# Side-chain recognition between a minibinder and a bacterial nuclease-like protein

The target is a bacterial Phage-Barnase-EndoU-ColicinE5/D-RelE like nuclease 2 domain-containing protein, or possibly one domain of it: MQTFPCPYLNGDVELTDEREAHIAQTHPDLLPEYLPQVKQTLADPDQVRRSIRMSGARIFYRWFDDVRQGKYVVVVVVSETAPAERNWIITAYVTRRLINGEMEWQKN

The starting design is a minibinder of 69 residues: QETFRERFAKAADRLFEKPITESAEKAFDELYKKYQKLKKEGASEKEMSKALDEMEKFVDKYIKEDENQ

All structures and binding effects described here are computed, and none has been measured.

The site comprises a target helix bearing Glu18, Arg19 and His22, strands bearing Val78, Glu80, Trp88 and Ile90, and loops that include Ile52, Arg53, Met54 and Ser55. The binder meets it with two helices and their connecting loop. Each round makes substitutions in the best design so far, called the reference.

In round 1, variant Y32E shows a large predicted loss in affinity. Tyr32, in the binder's second helix, rests against target Met54 and Ser55, whereas the glutamate variant cannot be placed reliably on the target. A charged carboxylate is probably a poor replacement for a ring beside methionine. The starting design remains the reference.

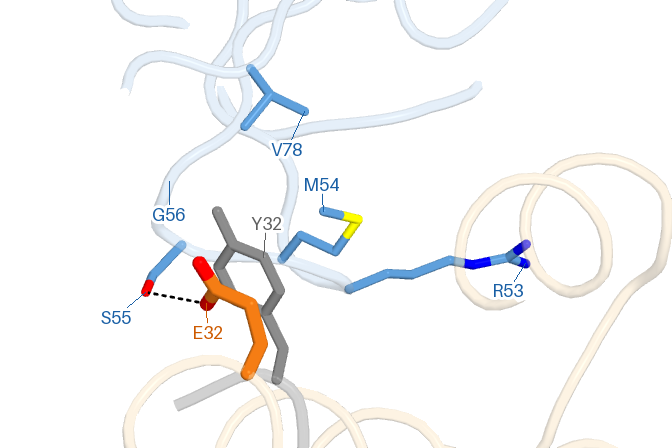
Y32E near target Met54, Ser55 and Val78, with the old side chain gray, the new one orange and target residues blue. These views use one predicted model apiece and draw its polar contacts as dashes; the text goes by what most predictions agree on, which may be fewer bonds.

In round 2, D13S/K39L shows improved predicted binding. Binder Asp13 hydrogen-bonds to target His22 and Thr91; serine bonds to Arg19 and His22 and lies against Thr91. Leucine at binder position 39 gives up a salt bridge to target Glu80, which now pairs with binder Arg5. Either substitution may be responsible, and both enter the reference.

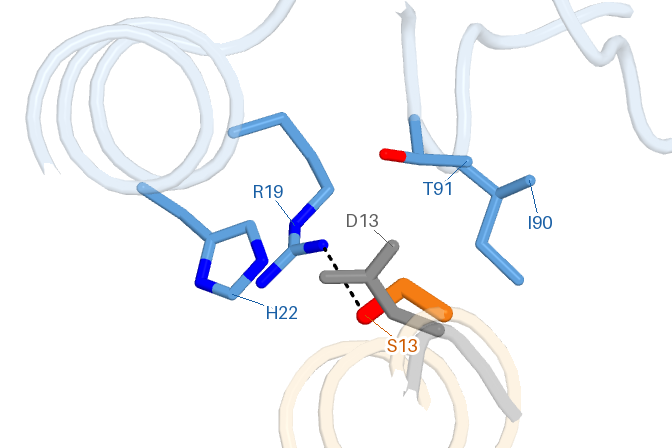
D13S with target Arg19, His22, Ile90 and Thr91.

The E6K/L15V/E25D variant of round 3, modelled with the target, is seemingly a much weaker binder. Binder Lys6 loses contact with target Glu18, although their charges are complementary, while binder Val15 preserves a backbone hydrogen bond. The shorter binder Asp25 keeps the salt bridge to target Arg53 but no longer reaches Ile52. The pose also shifts, obscuring the cause, and all three are discarded.

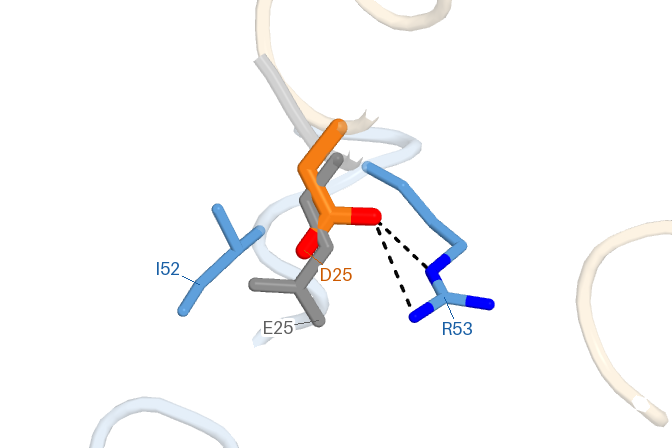
E25D beside target Ile52 and Arg53.

In round 4, prediction suggests that R5Q/D29A may well bind less tightly than the reference. Binder Gln5 exchanges the salt bridge with target Glu80 for a hydrogen bond to Arg86. Binder Ala29 still touches target Arg53 but lacks the aspartate's hydrogen bonds to Ser55 and the Arg53 backbone. Either polar loss could matter, and neither substitution is kept.

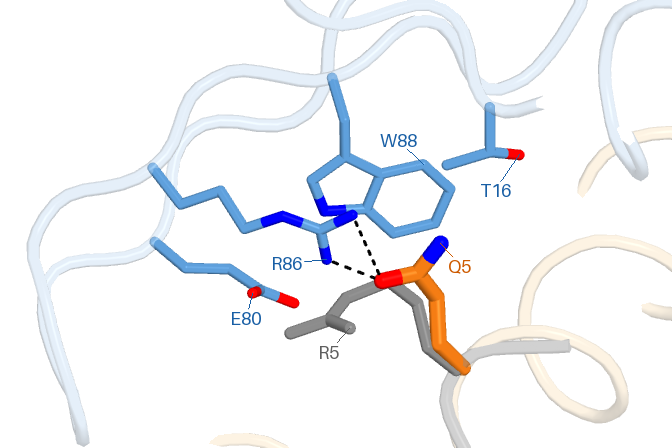
R5Q among target Glu80, Arg86 and Trp88.

Round 5, K18Y/Y32W, is expected to leave the design less able to bind. Binder position 18 retains its backbone bond to target Arg53. Binder Trp32 adds packing with target Val78 and a hydrogen bond to the Ser55 backbone, while binder Phe8 loses its own contact with that valine. The larger ring may compete for space, though it is not tested alone. The reference stands.

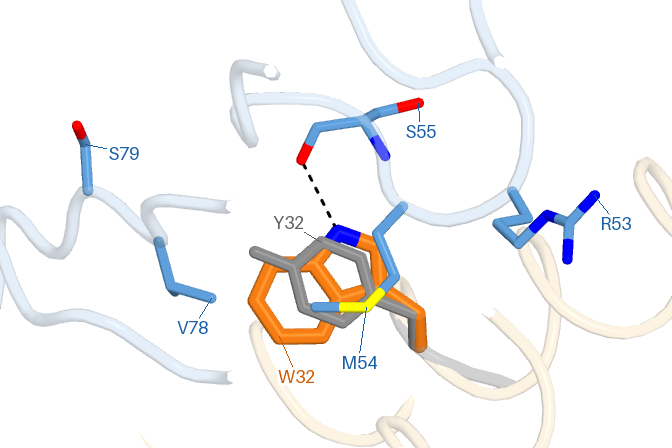
Y32W with target Met54, Ser55 and Val78.

In round 6, variant E6Y/F8S gives a large computed loss in affinity and is dropped. Binder Tyr6 still lies against target Glu18. Binder Phe8 covers target Met54, Val78, Trp88 and Ile90, but serine only grazes Trp88. Uncovering this hydrophobic patch plausibly accounts for part of the loss.

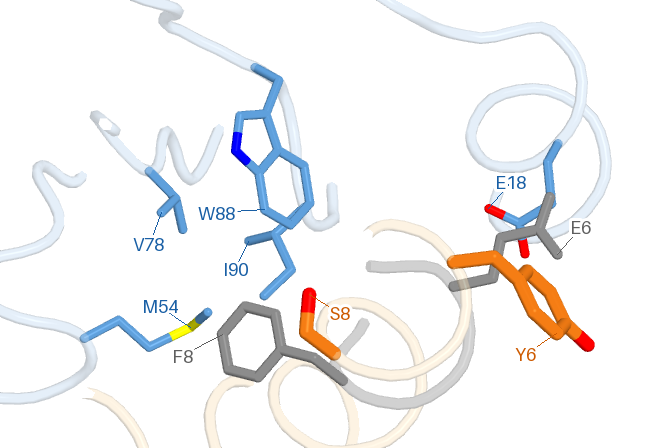
F8S and E6Y with target Glu18, Met54, Trp88 and Ile90.

In round 7, I20N/E25Y shows sharply reduced predicted binding. Binder Ile20 and Glu25 both flank target Arg53, supplying nonpolar contact and a countercharge. Asparagine nearly loses the contact, and tyrosine replaces the salt bridge with a hydrogen bond. The arginine appears less well accommodated, and the pair is set aside.

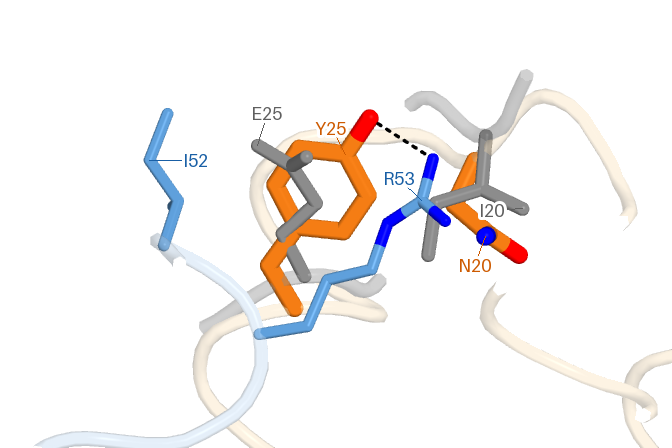
E25Y and I20N beside target Ile52 and Arg53.

As modelled in round 8, A11I/I20L/Y32F is seemingly a stronger binder. Binder Ile11 makes no lasting target contact, and binder Leu20 preserves the packing against target Arg53. Binder Phe32 stays on target Met54 but loses Ser55, suggesting that the tyrosine hydroxyl is dispensable. These contacts do not reveal the source of the gain. All three substitutions join the reference.

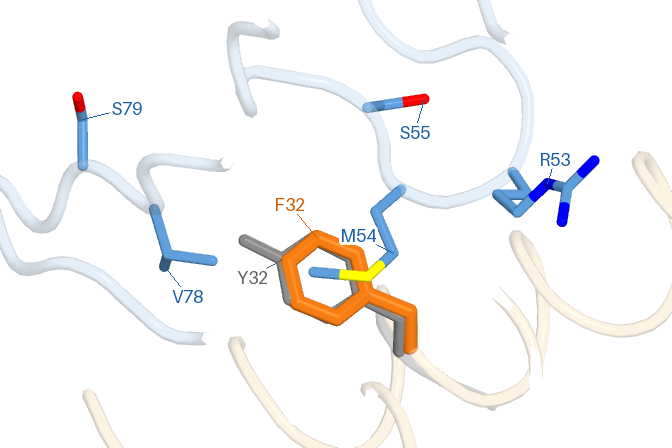
Y32F with target Met54, Ser55 and Val78.

In round 9, R5Q/K18N is predicted to bind far less tightly than this new reference. Binder Asn18 maintains the backbone bond to target Arg53. Binder Gln5 again forfeits target Glu80, and relief from the like charge of target Arg86 apparently does not compensate, although the substitutions are not separated. Neither is retained.

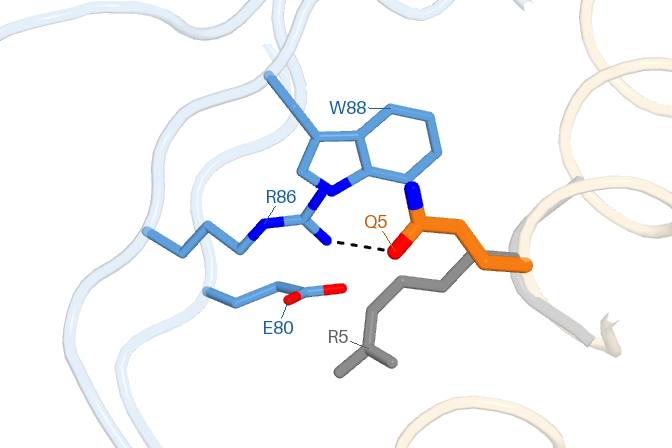
R5Q near target Glu80, Arg86 and Trp88.

Round 10, the reversion S13D, is expected to weaken binding. In this reference binder Ser13 rests on target Thr91; aspartate instead forms a salt bridge with Arg19 and a hydrogen bond with His22. Meanwhile binder Phe16 loses contacts with target Val76 and Asn100. Those losses, or the cost of stripping water from a carboxylate, may outweigh the new bonds. Serine stays.

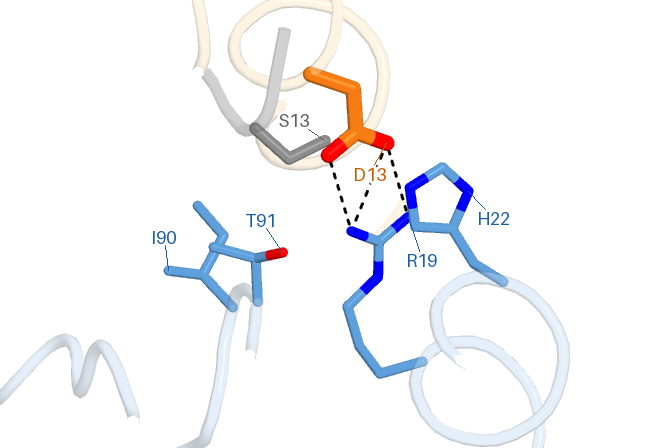
S13D with target Arg19, His22 and Thr91.

In round 11, variant F32M/Q36F/L39K gives a predicted loss in affinity. Binder Met32 still meets target Met54, and binder Phe36 gains packing against target Val78 and Glu80. Binder Lys39 reclaims that glutamate as binder Arg5 loses it. This mirrors round 2 and suggests that the two cations compete for one partner. The reference is unchanged.

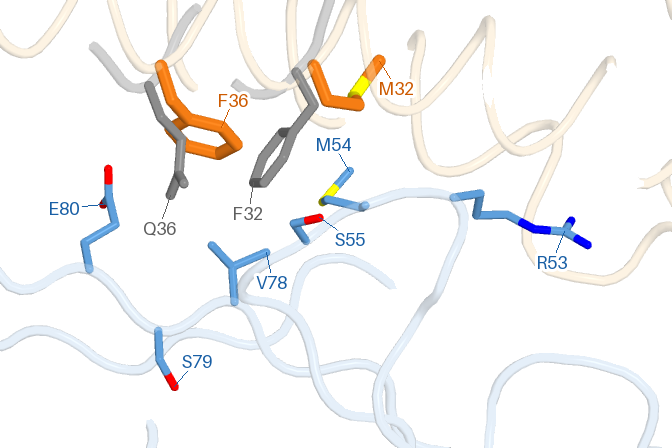
F32M and Q36F with target Met54, Val78 and Glu80.

In round 12, E6W/A12V/E17A shows greatly reduced computed binding and is rejected. Binder Trp6 hydrogen-bonds to target Glu18, and binder Val12 gains packing with target Met54 and Ile90. Removing binder Glu17, however, sacrifices a hydrogen bond to target His27 and contact with Tyr93. That loss is one possible cause, and added bulk in the first helix is another.

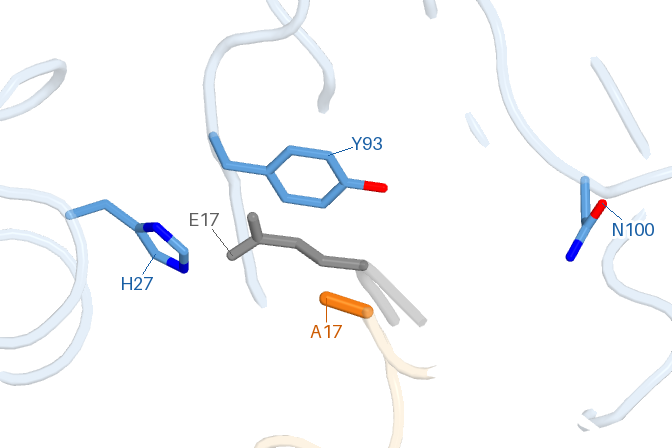
E17A with target His27, Tyr93 and Asn100.

The K33R variant of round 13, modelled in the complex, seems about the same as a binder. Lysine and arginine alike only brush target Ser55, as befits a conservative exchange at the edge of an interface. The reference keeps lysine.

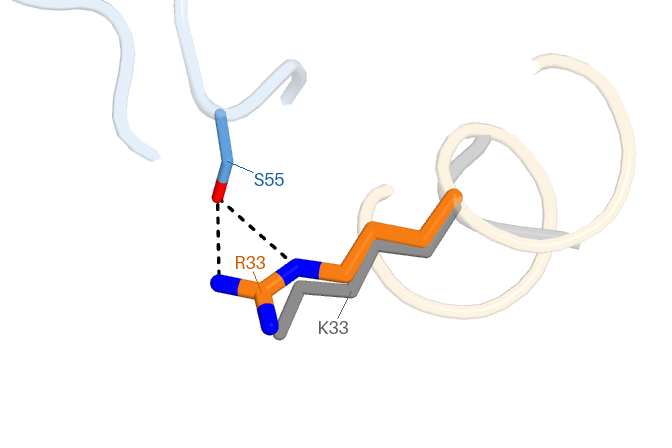
K33R beside target Ser55.

In round 14, A12K/L15F may well bind far less tightly, as the prediction yields no dependable arrangement of the complex. Binder Ala12 lightly touches target Met54 and Ile90, where a long charged side chain probably fits poorly. Binder Leu15 bonds to target Arg53 through its backbone, but an effect of phenylalanine there cannot be excluded. Both are discarded.

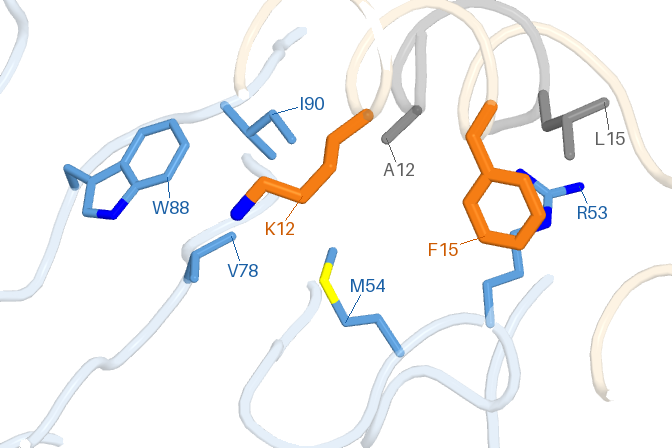
A12K and L15F with target Arg53, Met54 and Ile90.

Round 15, F8E/A12L, is expected to leave the design much less able to bind. Again its placement is uncertain, so no new contacts can be assigned. Glutamate would bring charge to the hydrophobic patch under binder Phe8, and leucine might crowd the neighbouring space. The reference stands.

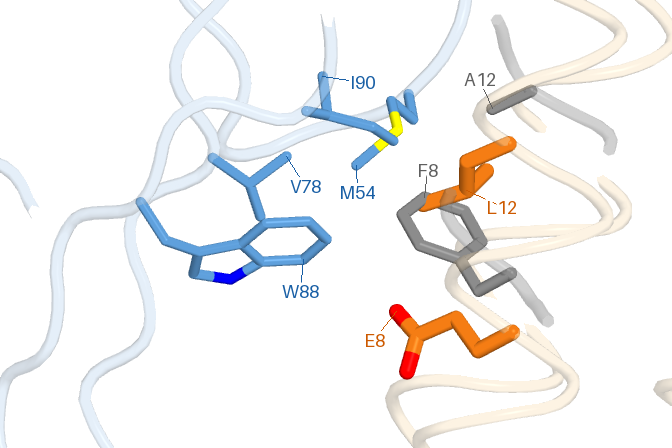
F8E and A12L with target Met54, Val78, Trp88 and Ile90.

In round 16, variant F8S gives a predicted loss in affinity. Packing against target Met54, Val78 and Trp88 dwindles to a glancing contact with Trp88. This single substitution isolates the value of binder Phe8, which presumably lies in burying nonpolar surface, and the ring is retained.

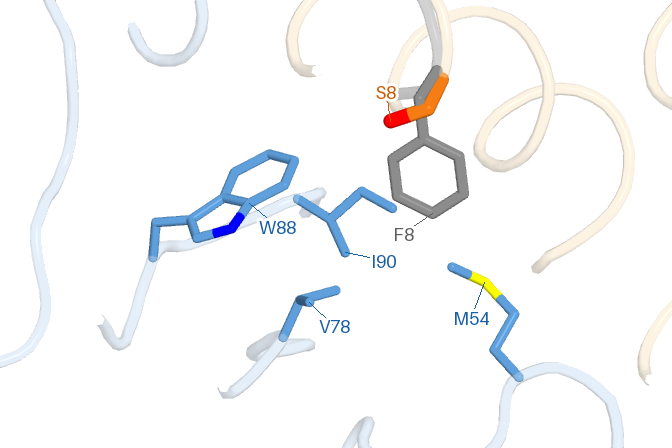
F8S with target Met54, Val78, Trp88 and Ile90.

In round 17, D29E shows reduced predicted binding. Glutamate conserves the charge and the packing against target Arg53, yet loses the hydrogen bonds to Ser55 and the Arg53 backbone. One extra methylene appears enough to spoil their geometry, so the binder keeps Asp29.

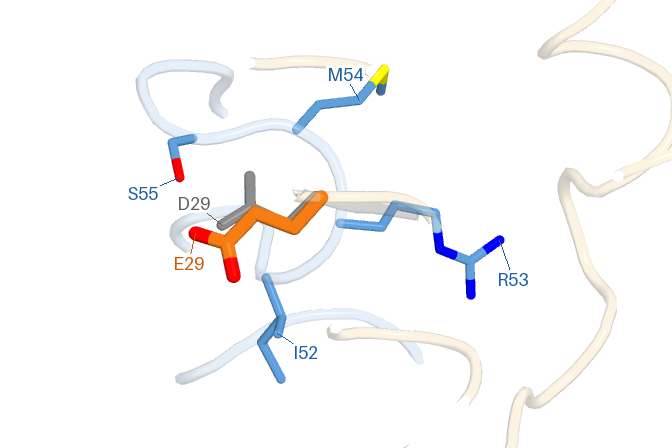
D29E along target Ile52, Arg53, Met54 and Ser55.

As modelled in round 18, S13D/L20A is seemingly a weaker binder. Binder Asp13 again engages target Arg19 and His22, while binder Ala20 scarcely reaches target Arg53. Because S13D is unfavorable by itself, the cost of shortening the leucine is unknown. Neither is carried forward.

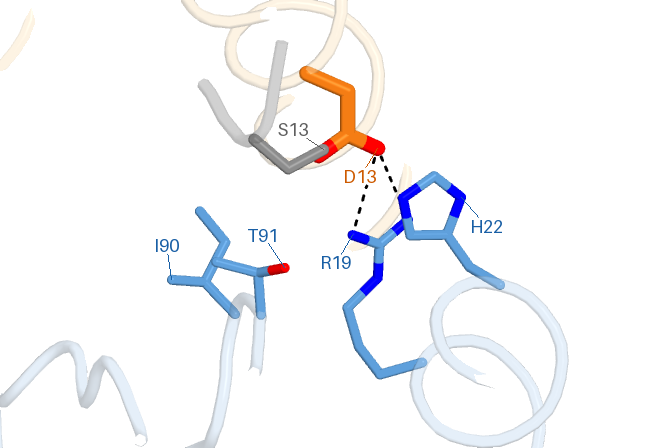
S13D near target Arg19, His22, Ile90 and Thr91.

Taken alone in round 19, F16P may well bind more tightly than the reference, according to the prediction. Phe16, in the binder's loop, lies against target Met54, Ile59, Val76, Ile90 and Thr91 and makes backbone hydrogen bonds to Tyr93 and Asn100. Proline gives these up for a backbone bond to target Arg53, a link that binder Leu15 loses. The contacts do not explain the gain; proline may restrict the loop to a suitable shape. The substitution is kept.

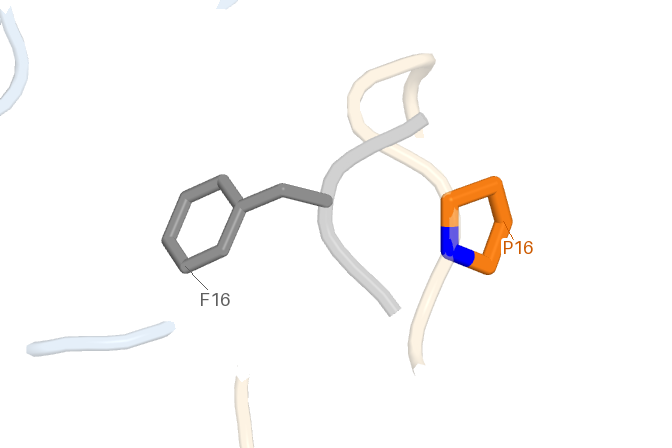
F16P, with the previous binder laid onto the new pose and no target residue close enough to be drawn.

The best design overall carries A11I/D13S/F16P/I20L/Y32F/K39L. It has a confidently modelled interface and is predicted to bind far better than the starting design.

Its sequence is: QETFRERFAKIASRLPEKPLTESAEKAFDELFKKYQKLLKEGASEKEMSKALDEMEKFVDKYIKEDENQ

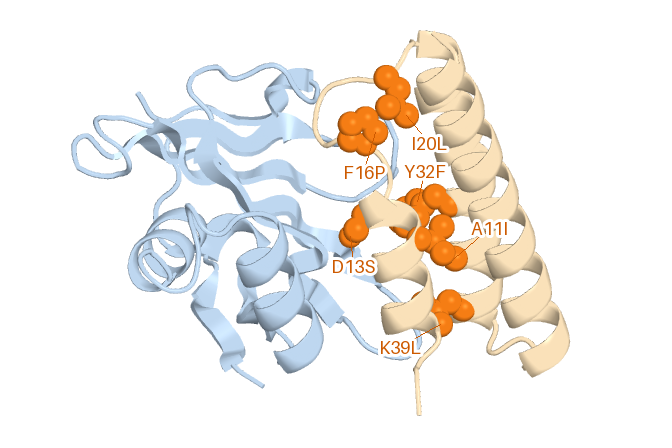
The final complex, with the target pale blue, the binder pale orange and side chains that differ from the start as orange spheres.

The predictions favor a binder that covers the nonpolar surface around target Met54, Val78, Trp88 and Ile90 with aromatic rings, here phenylalanine at binder positions 8 and 32. Serine at the first and glutamate at the second are each disfavored. At target Arg53 and Ser55, the predictions favor the short carboxylate of binder Asp29 over glutamate. Combined substitutions suggest, less firmly, that binder Glu25 and a sizeable aliphatic residue at position 20 should flank the arginine.

Elsewhere on the binder, serine is preferred to aspartate at position 13, and proline to phenylalanine at position 16. The grouped substitutions also support keeping position 12 small, retaining Glu17, and letting Arg5 pair with target Glu80 without a rival lysine at binder position 39. The designs predicted to bind best avoid charge against the hydrophobic patch and preserve the reach of their polar side chains, whereas an added contact or salt bridge does not by itself bring a predicted gain.